Mutating a minibinder against a winged helix-turn-helix transcriptional regulator from Pelagibius

Target sequence: MIENEIFRALGDPTRRTIFEKLAAGGMNASALRDGMEISQPAMSQHLSVLRNARLVREERQGRFVNYEVDPQGLALIARWLAKYRAYWPARIDALKIMLKDMDQ

Starting minibinder, 91 residues: SEEKAIKLILKYPPPVYRLLFAAIDLGKFLKEYGVELLDPEKPLTVEMLRKVRKEAKKEGKEEELKELAEEVVEAYEEFEEIVEEEEAAEQ

Co-folded model of the target and the binder:
């Protein structure tokens, strides 16, 4: 499933931070690293994973490369949410029963 | 609908991302025990969760399971309140 690539890409806390930063506004890789303790090669690798999952895309502005949220990735998340309402109530009920058992 | 879901993502990004990330985290935990949370085509039953809890307890991971499950339920309830308010406003 294509959604599996999104789930894998967002399984990492650093990539979640990158994705949320880009959701607030497009920026280049140097600006993304600001306030994060990761190397330039590690950032490049994270961005590649996010791009391959279609969560982010590159936007070239002359010699500079900005990253932004990819509309295709938003569409895949939306598809997952739409399925969610059909299938998740029973899963939530089961989770609630387990949680009650844990509390007594 | 997919159209409503896109509208919700654009209008309420934090609750959507909270639910997505919570689901991914619990899904990764459960997958270690052979349970597929993120695939709606596969069952998730109370009996399966009780087995996961038993195995998690042996590994000292029962509190982690509790915290992950609580986050999913809380994120789900927050998201569903928003959906219900949006559907009411559309009437």
């Amino acid at each position: 499933m294509i959604e599996n690539e999104i789930f894998r890409a967002l399984g990492d806390p650093t990539r979640r931070t990158i994705f949320e930063k880009l959701a607030a506004g497009g920026m280049n890789a140097s600006a993304l690293r600001d306030g994060m303790e990761i190397s330039q090669p590690a950032m490049s690798q994270h961005l590649s994973v996010l791009r391959n999952a279609r969560l982010v895309r590159e936007e070239r502005q002359g010699r500079f490369v900005n990253y932004e949220v990819d509309p295709q990735g938003l569409a895949l998340i939306a598809r997952w949410l739409a399925k969610y309402r059909a299938y998740w109530p029973a899963r939530i009920d089961a989770l609630k029963i387990m949680l009650k058992d844990m509390d007594q | 609908s997919e159209e409503k879901a896109i509208k919700l993502i654009l209008k309420y990004p934090p609750p959507v991302y909270r639910l997505l990330f919570a689901a991914i985290d619990l899904g990764k935990f459960l997958k270690e025990y052979g349970v597929e949370l993120l695939d709606p085509e596969k069952p998730l039953t109370v009996e399966m969760l009780r087995k996961v809890r038993k195995e998690a307890k042996k590994e000292g991971k029962e509190e982690e399971l509790k915290e992950l499950a609580e986050e999913v339920v809380e994120a789900y309830e927050e998201f569903e309140e928003i959906v219900e308010e949006e559907e009411a406003a559309e009437q």

The site on this Pelagibius regulator was largely helical. Near the target's N terminus, Phe7, Leu10, Arg16 and Glu20 met binder helix 2. A long hydrophobic stretch from target Ile77 to Met102, bordered by charged residues, met the binder's helices and the loop after helix 2. All structures and binding effects described here were computed, and none were measured.

Each trial was compared with the working design, meaning the best design up to that point. Mutations always refer to the binder.

Trial 1, E62A+E80N+E87D, was predicted to be neutral and was not kept. On binder helix 4, Asn80 lost the salt bridge that glutamate had made to target Arg85, while Asp87 preserved its own. Position 62 only grazed target Met102 either way. One acidic partner for that arginine may have been enough.

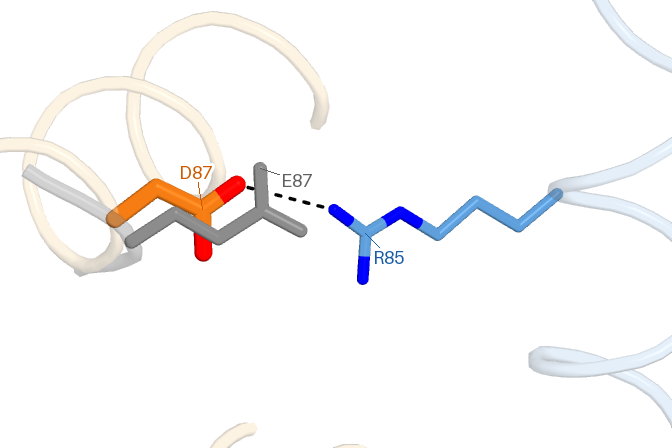
E87D beside target Arg85, with the old side chain in gray, the new one in orange and target residues in blue. Throughout, dashed lines are the polar contacts of just the one model drawn; the text goes by what most predictions agree on, which may be fewer bonds.

In trial 2, K28R was predicted to be beneficial, and it entered the working design. Both lysine and arginine reached from helix 2 to hydrogen bond with the backbone of target Gly11, so the direct contact did not explain the gain. Elsewhere, binder Leu19 picked up target Trp88, and binder Leu38 moved from target Phe7 to Trp80 and Tyr84.

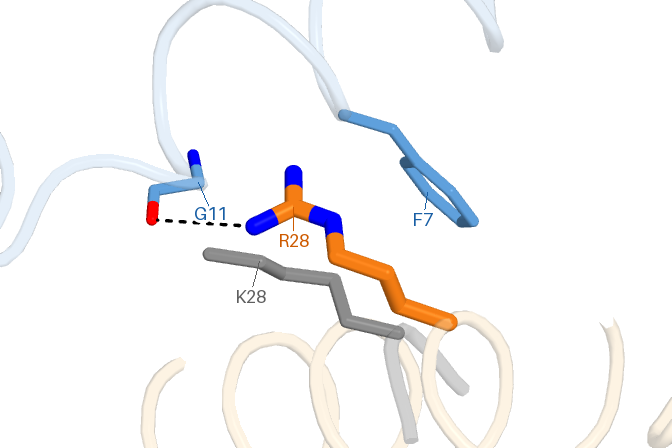
K28R with target Phe7 and Gly11.

Trial 3, F21E, was predicted to destabilize the complex greatly and was dropped. Binder Phe21, on helix 2, had rested against target Leu10, Arg16 and Glu20. Glutamate offered only a salt bridge to Arg16, apparently a poor exchange for a ring that could cover both the leucine and the nonpolar stems of the charged residues.

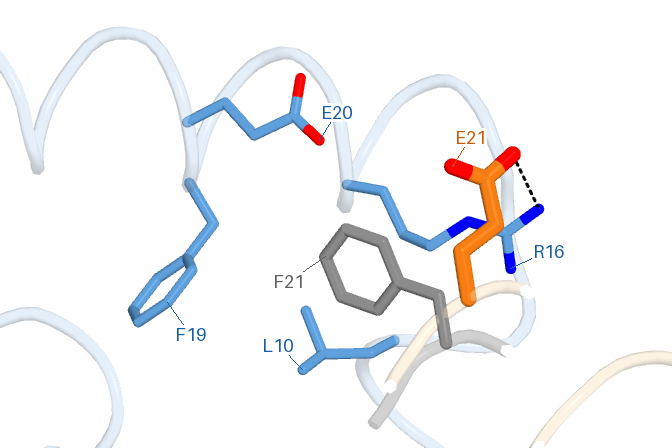
F21E with target Leu10, Arg16, Phe19 and Glu20.

The trial 4 variant, D25L+V72P+Y76R, was predicted to bind far worse and was discarded. Binder Leu25 replaced a salt bridge to target Arg16 with simple packing. Binder Pro72 only brushed target Trp88 and Leu95, where valine had sat snugly, and binder Arg76 kept target Ile92 but traded Trp88 for Tyr84. Proline probably disturbed helix 4, although no mutation was isolated.

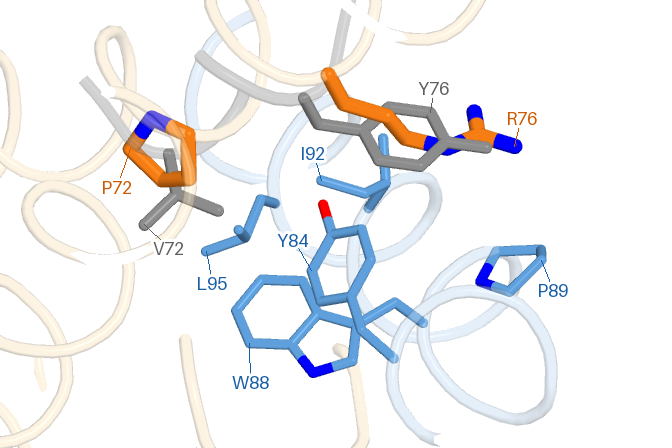
Y76R and V72P with target Tyr84, Trp88, Ile92 and Leu95.

Trial 5 combined I9M+L49W+A69W, which was predicted to be strongly deleterious and was not kept. Binder Met9 added target Leu74 to its neighbors, and binder Trp69 added target Leu95. On helix 3, however, binder Trp49 retained only target Met98, losing Ala94 and Leu95. The tryptophans may have been too bulky for these closely fitted helices.

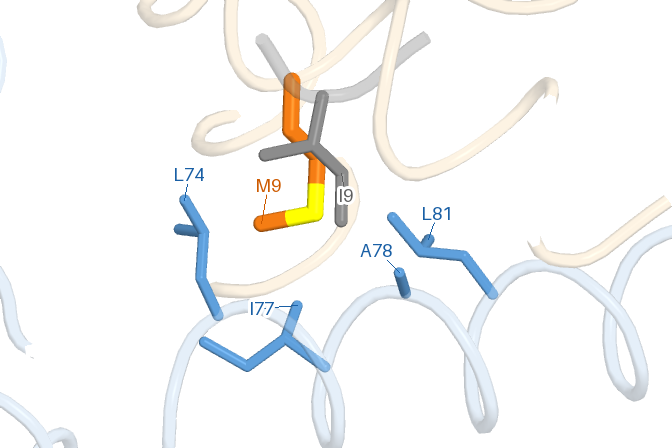
I9M with target Leu74, Ile77, Ala78 and Leu81.

In trial 6, K4L+A5M+E55K was predicted to stabilize the complex, and all three joined K28R in the working design. On helix 1, binder Ala5 had touched only target Ala78, whereas methionine also reached Leu81 and Ala82. Binder Leu4 skimmed target Arg85, and position 55 made no lasting contact before or after. The binder loop also gained backbone hydrogen bonds to target Trp80 and Tyr84. Fuller hydrophobic packing by the methionine was a plausible cause, but it was not tested alone.

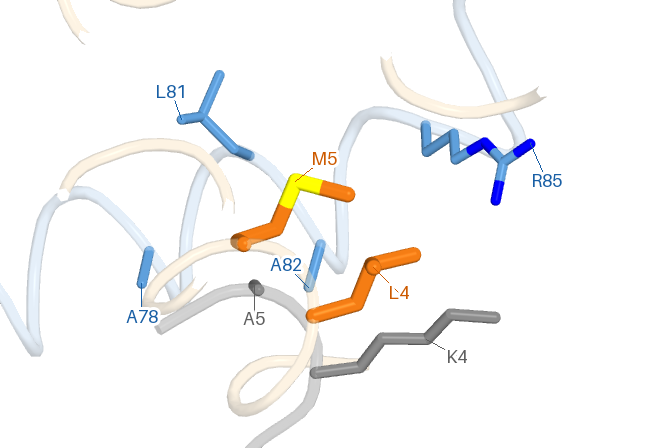
A5M and K4L with target Ala78, Leu81, Ala82 and Arg85.

Trial 7, F21W+P43A+L49N, was predicted to bind worse and was set aside. Binder Trp21 kept the ring's contacts and added a hydrogen bond to target Glu20, while binder Ala43 made a backbone hydrogen bond to target Arg91. Binder Asn49 lost target Ala94 and Leu95, just as tryptophan had. Putting a polar group on that hydrophobic patch may have outweighed the new bonds.

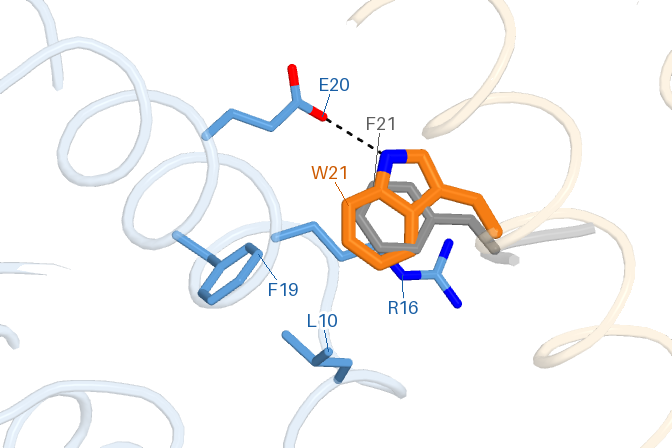
F21W with target Leu10, Arg16, Phe19 and Glu20.

For E2A in trial 8, the prediction was neutral, and the working design stayed. Binder Glu2 had leaned against target Arg79, while alanine made only glancing contact there and with Ala78 and Ala82. This end of helix 1 seemed to contribute little.

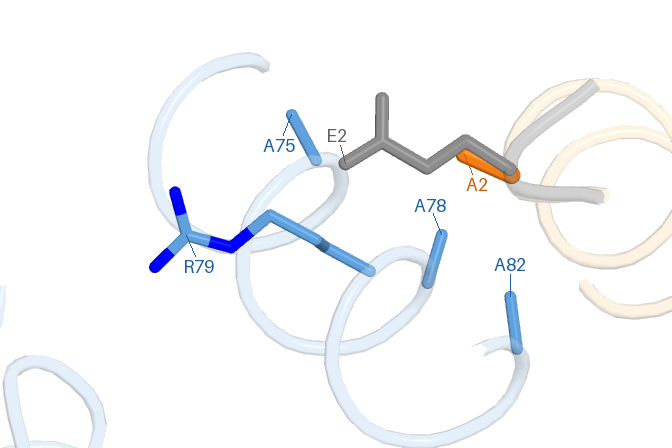
E2A with target Ala75, Ala78, Arg79 and Ala82.

Trial 9, E41R+K66F+Y76I, was predicted to be highly deleterious and was dropped. In the binder loop, Arg41 lost glutamate's salt bridge to target Lys83. Binder Phe66 still lay against target Leu99 and Met102 but could not pair with Asp103 as lysine had. Binder Ile76 kept target Trp88 and Ile92, although binder Ala23 and Val72 lost that tryptophan. The broken charge pairs, the altered packing or both could have been responsible.

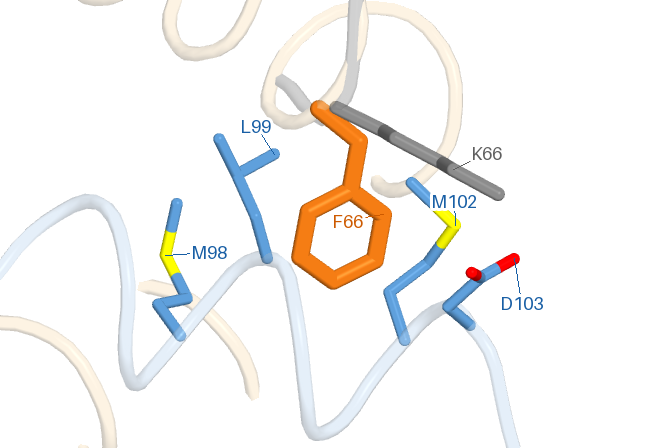
K66F with target Met98, Leu99, Met102 and Asp103.

With R53Y in trial 10, the binder was predicted to bind about equally well, so arginine stayed. This helix 3 position kept target Met102 and exchanged Asp101 for Met98, apparently an even trade.

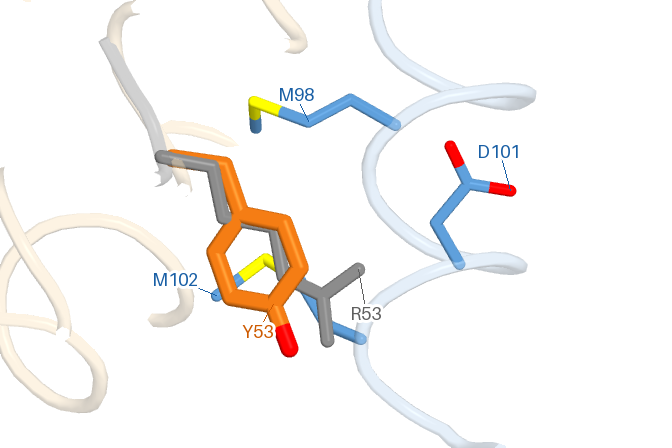
R53Y with target Met98, Asp101 and Met102.

Trial 11, F21Y+R53G+V83I, was predicted to be neutral and was not adopted. Binder Tyr21 preserved the aromatic packing and hydrogen bonded to target Glu20. Binder Gly53 gave up target Asp101 and Met102, while binder Ile83 met target Arg85 as valine had. Unless opposing effects canceled, position 21 tolerated another ring and the side chain at 53 was dispensable.

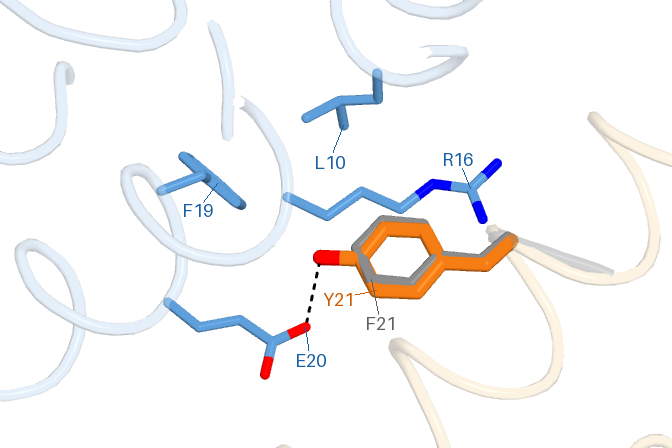
F21Y with target Leu10, Arg16, Phe19 and Glu20.

In trial 12, P43V was predicted to leave binding essentially unchanged and was not kept. The loop proline's faint contact with target Arg91 disappeared, while binder Leu37 gained a backbone hydrogen bond to that arginine. The side chain at 43 probably mattered little.

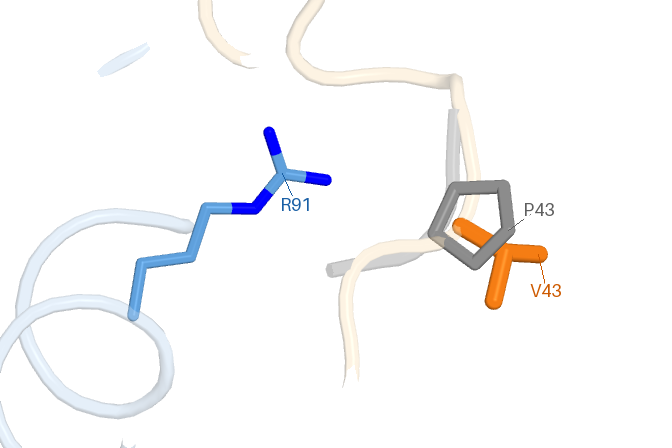
P43V with target Arg91.

Trial 13, L38F, was predicted to destabilize the complex, and leucine remained. In the loop, binder Leu38 had nestled against target Phe7 and Trp80, with a backbone hydrogen bond to the latter. Phenylalanine touched target Trp80, Tyr84, Tyr87, Trp88 and Arg91 but lost Phe7 and that bond. The backbone bond from binder Leu37 to target Tyr84 also went. The larger ring appeared to shift the loop, so touching more residues did not mean a better fit.

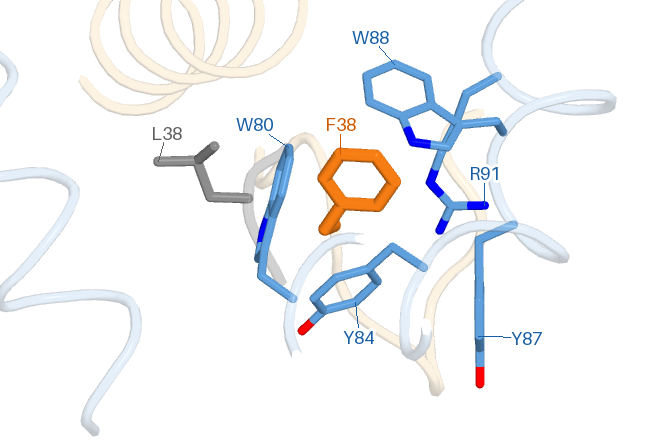
L38F, with the old binder overlaid on the new pose, among target Trp80, Tyr84, Tyr87, Trp88 and Arg91.

The F21G variant in trial 14 was predicted to bind much worse and was rejected. Glycine lost target Leu10 and Glu20 and scarcely reached Arg16. Together with F21E, this suggested that the ring's packing was important, although glycine may also have loosened helix 2.

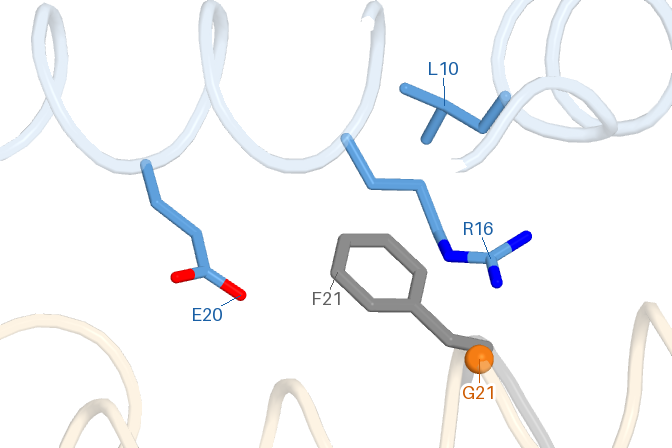
F21G with target Leu10, Arg16 and Glu20.

Trial 15 introduced D39E+K66R+E77D, which was predicted to be neutral and was not carried forward. Binder Arg66 kept lysine's packing and salt bridge to target Asp103, adding a hydrogen bond to the backbone of target Met102. Binder Glu39 lost a backbone hydrogen bond to target Arg91, and the shorter binder Asp77 no longer reached target Lys96. These changes were presumably small or offsetting.

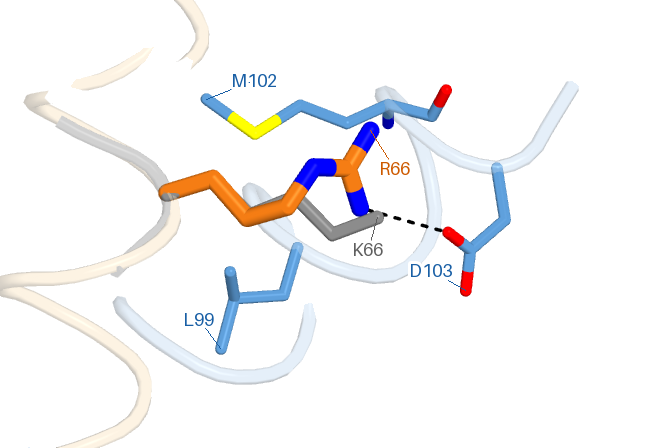
K66R with target Leu99, Met102 and Asp103.

In trial 16, R28K was predicted to be neutral, so arginine stayed. The hydrogen bond to the backbone of target Gly11 persisted. Arginine's advantage from trial 2 was therefore not evident in this later background, and the contacts did not show why.

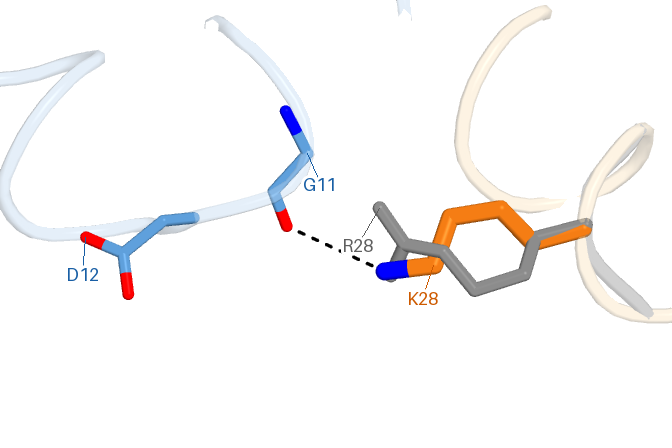
R28K with target Gly11 and Asp12.

The best design overall carried K4L+A5M+K28R+E55K. It was predicted to bind far better than the starting design, with a confidently modeled interface.

Final sequence: SEELMIKLILKYPPPVYRLLFAAIDLGRFLKEYGVELLDPEKPLTVEMLRKVRKKAKKEGKEEELKELAEEVVEAYEEFEEIVEEEEAAEQ

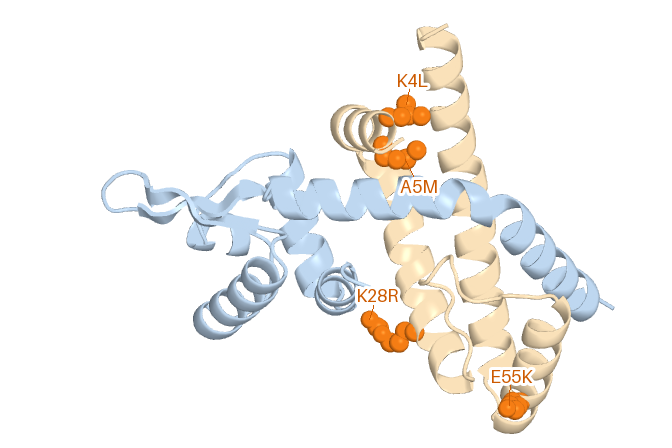
The final complex, with the target in pale blue, the binder in pale orange and the side chains changed by K4L+A5M+K28R+E55K as orange spheres.

For this target, the predictions most clearly favored an aromatic ring at binder position 21, against target Leu10, Arg16 and Glu20, and leucine over phenylalanine at binder position 38, beside target Phe7 and Trp80. Either arginine or lysine at binder position 28 could serve target Gly11 in the final background.

Less certainly, because the mutations came in groups, they favored a longer hydrophobic side chain such as methionine at binder position 5, leucine at 49, and valine and tyrosine at 72 and 76 around target Trp88. They also leaned toward acids at binder positions 25 and 41 and a base at 66, facing target Arg16, Lys83 and Asp103 respectively. Binder positions 2, 43 and 53 were tolerant. The predictions argued against glycine or glutamate at 21 and, more tentatively, against proline within helix 4, bulky or polar replacements at 49, and breaking those charge pairs.